User: The target is mammalian cancer-related nucleoside-triphosphatase.

Target sequence: MARHVFLTGPPGVGKTTLIQKASEVLKSSGVPVDGFYTQEVRQGGRRIGFDVVTLSGLRGPLSRVGAGPPPGTWECRVGQYVVDLTSFEQLALPVLDAGVRSSPGPRVCVIDEVGKMELFSQPFVQAVRQTLAAPGTVVLGTIPVPKGKPLAFVEEIRSRADVQVFSVTKENRNHLLPDIVRCVQSGGK

Starting nanobody, numbered sequentially along the chain: DVQLVESGGGLVQAGGSLRLSCAASGFTLRSYVMYWGRQAPGKGREWVSGILAFDDNAAYASSVKGRFTISRDNAKNTLYLQMNNLKPEDTALYYCARSLIILRRSEFYWGQGTQVTVSS

Backbone model:
């Protein structure tokens, strides 16, 4: 019996949009919803990176093309992007911690995305595990499609008995929202 | 006690190769995201490479990509950095690092480092 919901699918298929729509429906039903999602950042129509956006509206960089932050800053590079782990952790970890420490009652925690960039944060890996185990918490998240070298933590999530995965495609993305919301609401019981 | 002990540094001509080792004790290396960093004289610490826990997915600074390879041998609990086509600007103290698990930010255990000097 699934408790947590994860979306998977190719980049750009609309996973983040679907998470955002589901979050709005769940909020309007009176369920506390917290967490973060990622948004593309574009300049002149060209994607230059991604931001982390908390559901409370705080925003900062996850990654950018180019040279990256100043010397002495802890950075890593994944593909063409330089990842700002400090910014990511400052935004993402507090919203994951809220459910673990003292939040009353059932809640939904949005985690978009558990992917290669984010996994270079060991504290994030630990926070995700704790959130998945937290009583009363339902995770609504995203994971990348399996490609090339598997990401061991993503496969750990996918293999959990309490996780339902939805594969988002161009053909089904406009019809999945009710099913996603229903599954999340059932996990909260 | 967590310990990280780097070795394999030395003096090498430009274009040459070195393989650095980081022997880990007090923890299981496979279970942690591991990093190599470096510090050139008069400069701040620079991230060089990282490798994910439980798999071999790695990432590299743009200055070293294609020349350096991070790897580990879980049976020996040892992290490696293969450095090829070395350049004078690679001269630095090289150290390995393991994340601490702290809920609000990354913190690191570091080794003492091993000096790499690349002559032109």
């Amino acid at each position: 019996m699934a408790r947590h919901v994860f979306l998977t699918g190719p980049p750009g298929v609309g996973k983040t949009t679907l998470i955002q729509k589901a979050s709005e429906v769940l909020k309007s039903s009176g369920v506390p919803v917290d967490g973060f999602y990622t948004q593309e950042v574009r300049q002149g129509g060209r994607r230059i990176g991604f931001d982390v956006v908390t559901l409370s509206g705080l925003r900062g960089p996850l990654s950018r093309v180019g040279a990256g932050p100043p010397p002495g800053t802890w950075e890593c590079r994944v593909g063409q992007y330089v990842v700002d782990l400090t910014s990511f952790e400052q935004l993402a970890l507090p919203v994951l911690d809220a459910g673990v420490r003292s939040s009353p009652g059932p809640r939904v925690c949005v985690i978009d995305e558990v992917g290669k960039m984010e996994l270079f944060s060991q504290p994030f890996v630990q926070a995700v595990r704790q959130t998945l185990a937290a009583p009363g918490t339902v995770v609504l998240g995203t994971i990348p499609v399996p490609k090339g070298k598997p990401l061991a933590f993503v496969e750990e999530i996918r293999s959990r008995a309490d996780v339902q995965v939805f594969s988002v495609t161009k053909e089904n993305r406009n019809h999945l929202l009710p099913d996603i919301v229903r599954c999340v609401q059932s996990g909260g019981k | 006690d967590v310990q990280l002990v780097e070795s394999g540094g030395g003096l090498v001509q430009a274009g040459g190769s070195l393989r650095l080792s980081c022997a880990a004790s007090g923890f299981t290396l496979r279970s942690y995201v591991m990093y190599w960093g470096r510090q050139a004289p008069g400069k701040g610490r620079e991230w060089v490479s990282g490798i994910l826990a439980f798999d071999d997915n790695a990432a590299y600074a743009s200055s070293v990509k294609g020349r350096f390879t991070i790897s580990r041998d879980n049976a020996k609990n040892t992290l490696y950095l293969q450095m090829n086509n070395l350049k004078p600007e690679d001269t630095a103290l090289y150290y390995c690092a393991r994340s601490l698990i702290i809920l609000r930010r990354s913190e690191f255990y570091w080794g003492q480092g091993t000096q790499v000097t690349v002559s032109s």

Model: All structures and binding effects here are predictions from computer-modelled interfaces, not measurements.

User: The binder's Ser99, in CDR3, rests against target Gln122. Would Ser99Gly make the binder better?

Model: Probably not; predicted binding looks unchanged. Glycine makes no lasting target contact, which suggests the serine contributes little. The starting design remains the parent sequence.

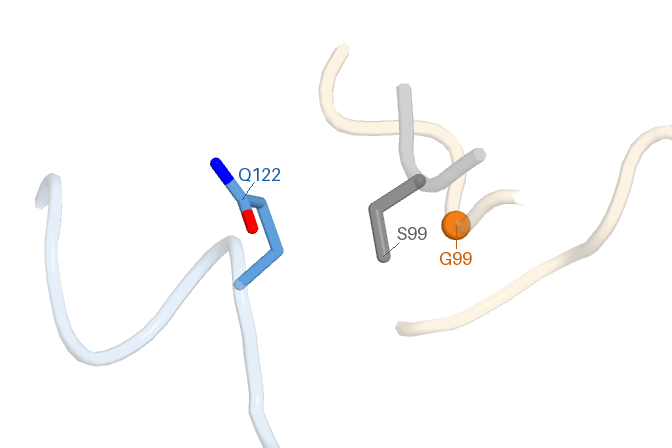
Ser99Gly beside target Gln122, with the old side chain gray, the new one orange and target residues blue. These views use one predicted model apiece and draw its polar contacts as dashes; the discussion ignores those that don't recur across predictions.

User: Val33 in CDR1 packs against target Phe120 and Gln122, and its backbone hydrogen-bonds to Gln122. Leu103 in CDR3 grazes target Leu93, Asp97 and Gln130. How does Val33Gln with Leu103Tyr change binding?

Model: It is predicted to erode binding severely, and no reliable pose emerges. A longer, polar glutamine may fit poorly against target Phe120, but either substitution could be responsible.

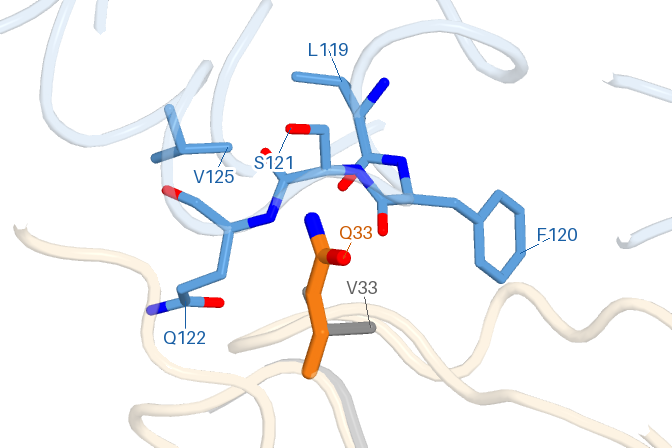
Val33Gln overlaid on the parent pose, near target Leu119, Phe120 and Gln122.

User: Asp55 in CDR2 touches target Ala152 and hydrogen-bonds to its backbone, while Phe108 in CDR3 lies against target Trp74. Is the Asp55Met, Phe108Val variant predicted to be the better binder?

Model: No, it is predicted to be far worse, and its placement is uncertain. Methionine cannot reproduce aspartate's hydrogen bond and valine may be too short to reach Trp74, though their effects cannot be separated.

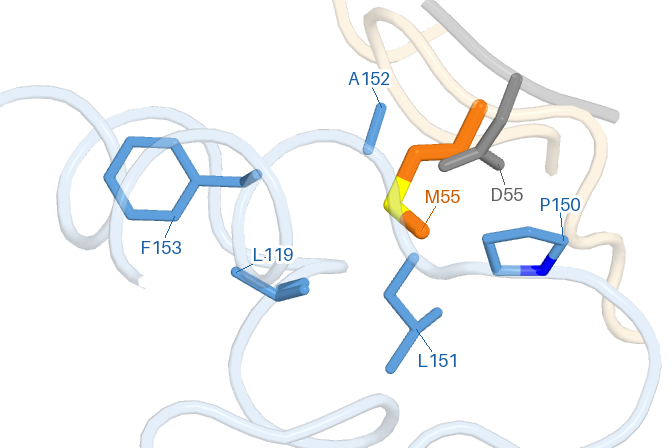
Asp55Met overlaid on the parent pose, near target Leu151, Ala152 and Phe153.

User: Ile101 in CDR3 sits against target Gln122 and Gln126. Does the Ile101His variant hold on more tightly?

Model: Seemingly not; its modelled grip stays similar. Histidine only brushes target Pro123, and binder Asp56 loses its backbone hydrogen bond to target Lys149. The isoleucine's packing appears dispensable.

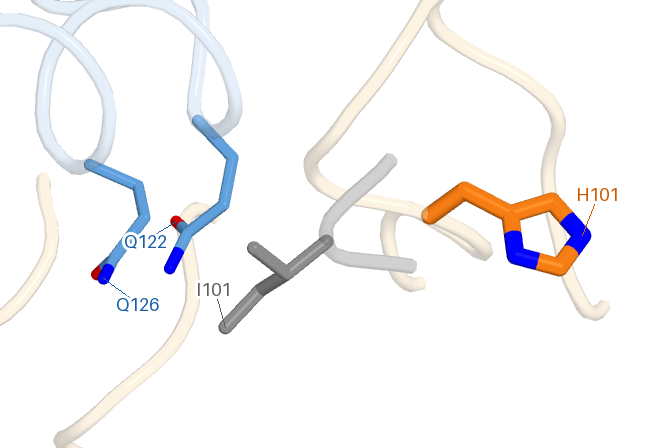
Ile101His with target Gln122 and Gln126.

User: Would Phe108Met, replacing the binder ring that meets target Trp74, be an improvement?

Model: Probably not; the prediction is about the same. Methionine also meets Trp74, and binder Ser106 gains contact with target Pro123. A flexible hydrophobic chain can apparently stand in for the ring.

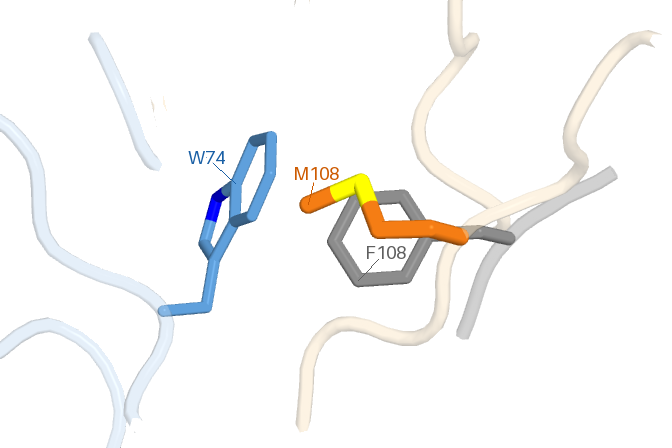
Phe108Met with target Trp74.

User: Asn57 in CDR2 lies against target Lys116, Lys149 and Leu151 and hydrogen-bonds to the backbone of Pro150. Explain briefly how Asn57Arg changes binding.

Model: It weakens predicted binding. Arginine still touches Lys149 and Leu151 but bonds to the backbone of Lys149 instead. Binder Asp56 loses its bond to that lysine, while binder Arg104 gains contact with target Pro94. A positive charge near two lysines is plausibly unfavorable.

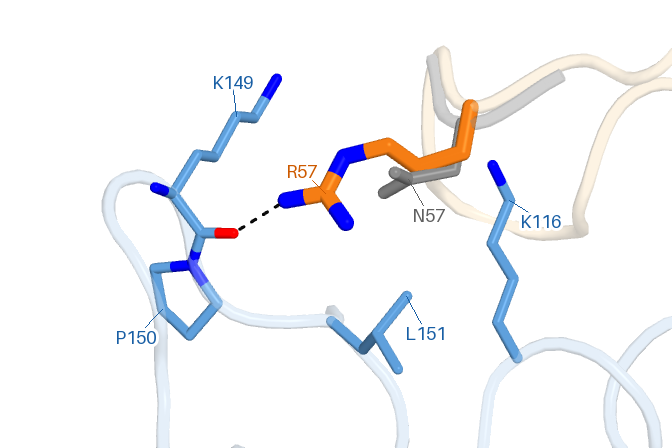
Asn57Arg among target Lys116, Lys149, Pro150 and Leu151.

User: Binder Val33 contacts target Phe120 and Gln122, and Ile51 in CDR2 just reaches that phenylalanine. Is the Val33Tyr, Ile51Leu variant predicted to bind better?

Model: No, predicted much worse, with no dependable pose. The bulky tyrosine may crowd a space that suits valine, although Ile51Leu could contribute.

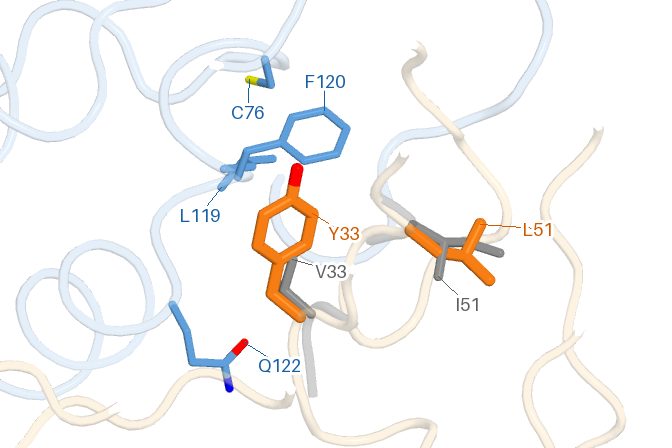
Val33Tyr and Ile51Leu overlaid on the parent pose, with target Cys76, Leu119, Phe120 and Gln122.

User: Leu52 in CDR2 nestles against target Leu119 and Phe120, and binder Ser99 against target Gln122. Does Leu52Ile with Ser99His tighten the hold?

Model: Seemingly not; the computed grip loosens. Isoleucine keeps both partners, while histidine moves to target Ser121. Binder Asp56 and Ser106 lose their backbone hydrogen bonds to target Lys149 and Glu89, respectively. Altered branching or added bulk may shift the loops.

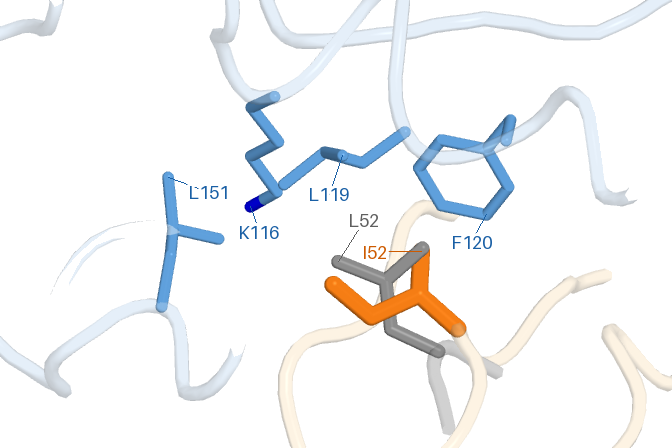
Leu52Ile with target Lys116, Leu119, Phe120 and Leu151.

User: Ser106 in CDR3 hydrogen-bonds to target Glu89 through both backbone and side chain, and binder Val33 meets target Phe120 and Gln122. Would Val33Thr with Ser106Lys make the binder better?

Model: Probably not; it looks worse in the model. Threonine keeps the Phe120 contact and the backbone bond to Gln122, but no longer packs against that glutamine. Lysine finds no stable partner, and binder Asp56 loses its bond to target Lys149. Losing the Glu89 bonds is a plausible cost, though neither substitution is isolated.

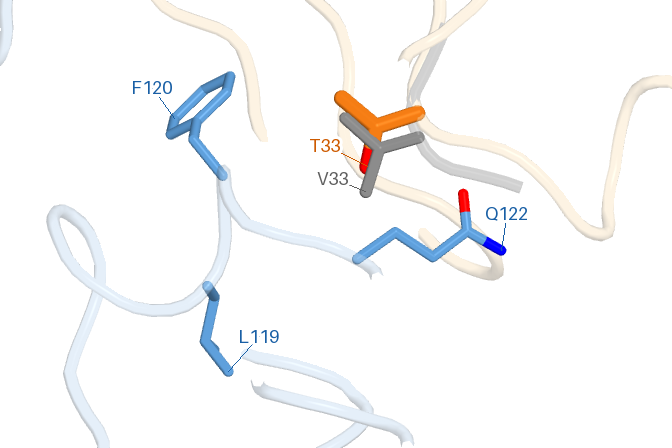
Val33Thr with target Leu119, Phe120 and Gln122.

User: The backbone of Ser31 in CDR1 hydrogen-bonds to target Gln122, and Leu100 in CDR3 skims target Pro123. What does Ser31Gly with Leu100Thr do to binding?

Model: It boosts predicted binding, and this variant becomes the parent sequence. Glycine keeps the backbone bond, and threonine has no persistent target contact. The contacts do not explain the gain or show which substitution supplies it.

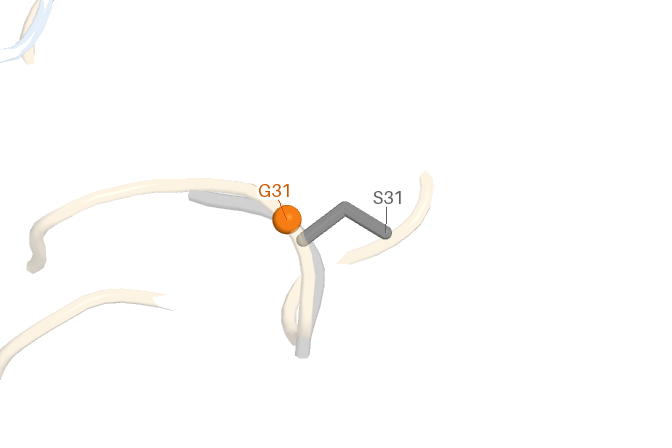
Ser31Gly, with no target residue close enough to be drawn.

User: Ala53 in CDR2 lightly touches target Gln122. Is the Ala53Trp variant predicted to be the better binder?

Model: No, predicted far worse, with no trustworthy pose. Tryptophan's large double ring probably cannot fit where alanine has only a methyl group.

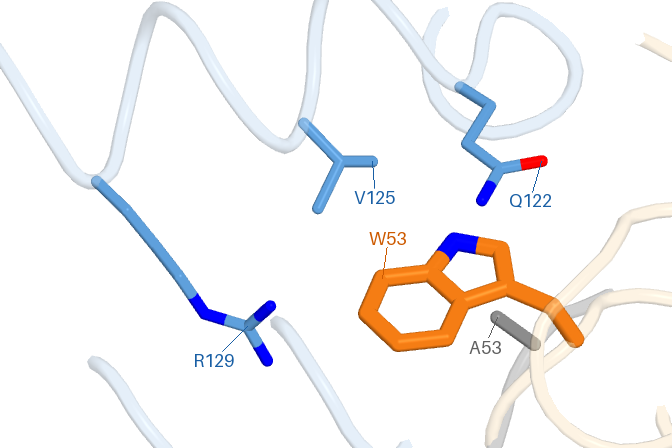
Ala53Trp near target Gln122, Val125 and Arg129.

User: In this parent sequence, binder Asn57 touches target Leu151 and bonds to the backbone of target Pro150. Does the Asn57Arg variant hold on more tightly here?

Model: Seemingly not; its modelled grip loosens again. Arginine contacts target Lys116, Lys149 and Leu151 and bonds to the backbones of both Lys149 and Pro150. Charge repulsion may outweigh these extra contacts.

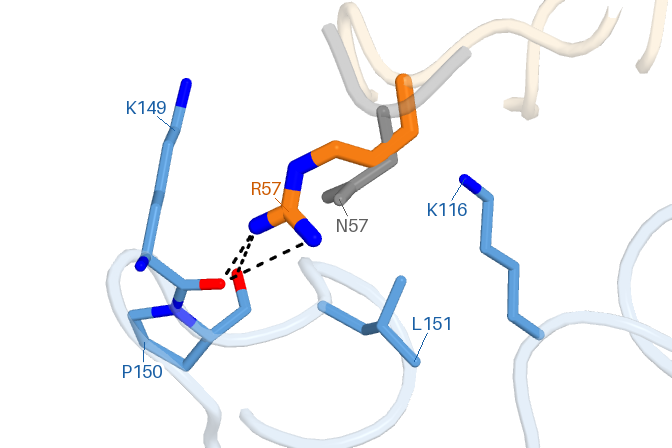
Asn57Arg with target Lys116, Lys149, Pro150 and Leu151.

User: Binder Gly31 hydrogen-bonds to target Gln122 through its backbone. Would Gly31Asp make the binder better?

Model: Probably, yes; predicted binding improves, and this becomes the parent sequence. Aspartate keeps the backbone bond, and binder Phe54 gains contact with target Arg129. The benefit may be indirect, since the acidic side chain has no steady target partner.

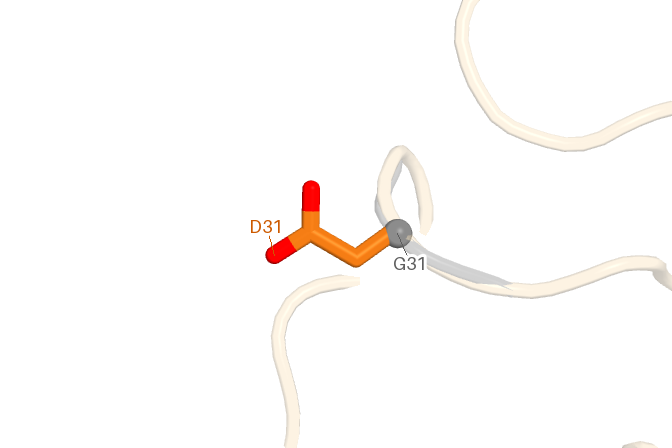
Gly31Asp, with no target residue near enough to be drawn.

User: Binder Asp31 makes that backbone bond, while binder Leu52 lies against target Leu119 and Phe120. How does Asp31Trp with Leu52Glu change binding?

Model: It sharply erodes predicted binding and leaves the pose unresolved. Burying a charged glutamate against two hydrophobic residues is likely costly, though the bulky tryptophan may share the blame.

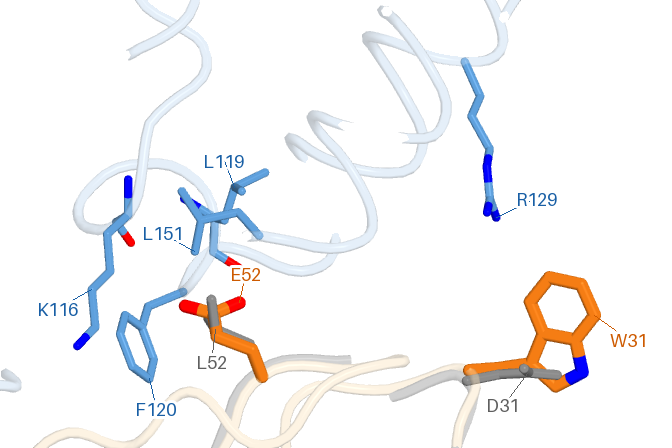
Leu52Glu and Asp31Trp overlaid on the parent pose, near target Leu119, Phe120 and Arg129.

User: Phe54 in CDR2 rests on target Arg129 and Phe153, and the backbone of binder Asp31 bonds to target Gln122. Is the Asp31Lys, Phe54Asp variant predicted to be better?

Model: No, predicted comparable, so the parent sequence stays. Lysine keeps the backbone bond, the new aspartate only grazes target Ala152, and binder Tyr32 loses contact with target Gln122. Neither replaced side chain seems essential, although the substitutions could offset each other.

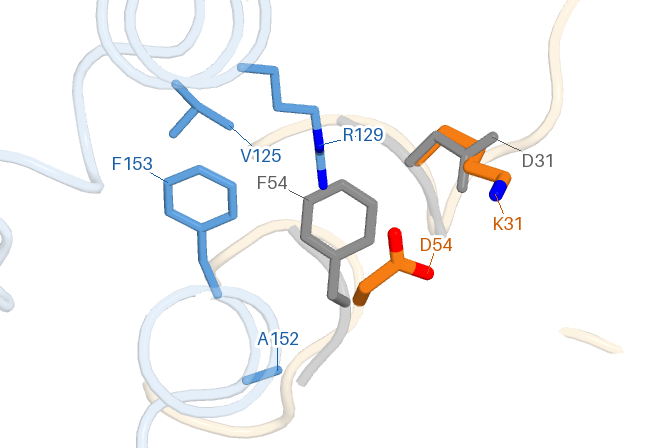
Phe54Asp and Asp31Lys with target Val125, Arg129, Ala152 and Phe153.

User: Tyr35 in CDR1 contacts target Trp74 and Phe120 and hydrogen-bonds to the latter's backbone. Does Tyr35Met tighten the hold?

Model: Seemingly not; the computed grip stays similar. Methionine keeps only the Trp74 contact, which binder Phe108 loses. Binder Ser99 gains a hydrogen bond to target Gln122, perhaps compensating.

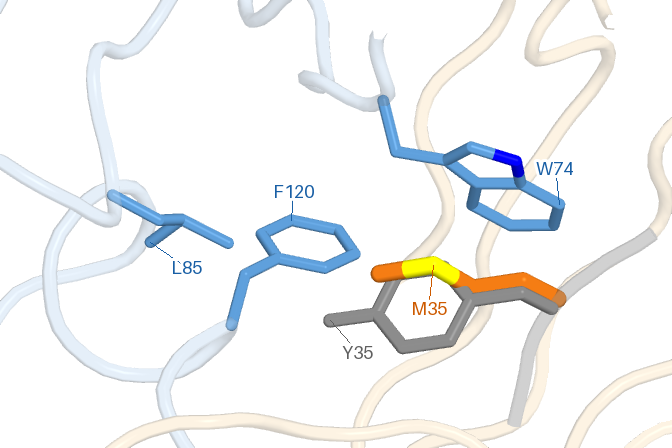
Tyr35Met with target Trp74, Leu85 and Phe120.

User: In the parent sequence, binder Phe108 leans on target Trp74. Would Phe108Leu make the binder better?

Model: Probably, yes; it is predicted to bind better and becomes the parent sequence. Leucine also contacts Trp74. Its shape may fit that ring more snugly than phenylalanine or methionine, but the contacts alone do not explain the gain.

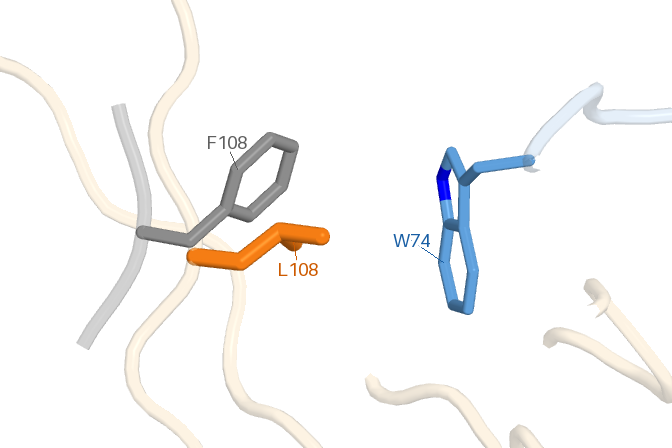
Phe108Leu with target Trp74.

User: Which variant is best overall?

Model: The one carrying Ser31Asp, Leu100Thr and Phe108Leu. It is predicted to bind far better than the starting design, with a confidently modelled interface.

Its sequence: DVQLVESGGGLVQAGGSLRLSCAASGFTLRDYVMYWGRQAPGKGREWVSGILAFDDNAAYASSVKGRFTISRDNAKNTLYLQMNNLKPEDTALYYCARSTIILRRSELYWGQGTQVTVSS

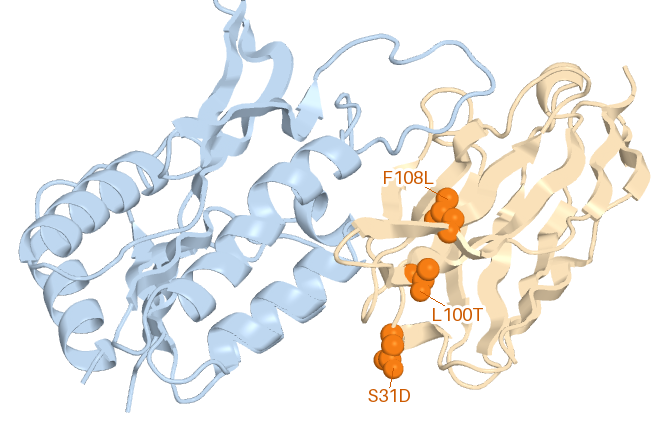
The final complex, with the target pale blue, the binder pale orange and the side chains of Ser31Asp, Leu100Thr and Phe108Leu as orange spheres.

User: What does this target want from a binder?

Model: The predictions favor hydrophobic packing on two patches. Target Trp74 meets binder Tyr35, Trp47, Leu108 and Trp110, with leucine preferred at 108 and methionine tolerated at 35. The patch around target Leu119 and Phe120 suits a compact valine at binder position 33 and leucine at 52.

Polar contacts surround these patches. Binder Asp55 and Asn57 bond to the target backbone at Ala152 and Pro150, binder Ser106 bonds to target Glu89, and binder Arg104, never varied, forms a salt bridge with target Asp97. Binder positions 31 and 33 hold target Gln122 through their backbones, with aspartate favored over glycine at 31.

The clearest substitutions to avoid are Ala53Trp and Asn57Arg, each predicted to harm binding alone. Paired substitutions argue more tentatively against larger or polar residues at binder position 33, a negative charge at 52, and giving up the hydrogen bonds at 55 and 106.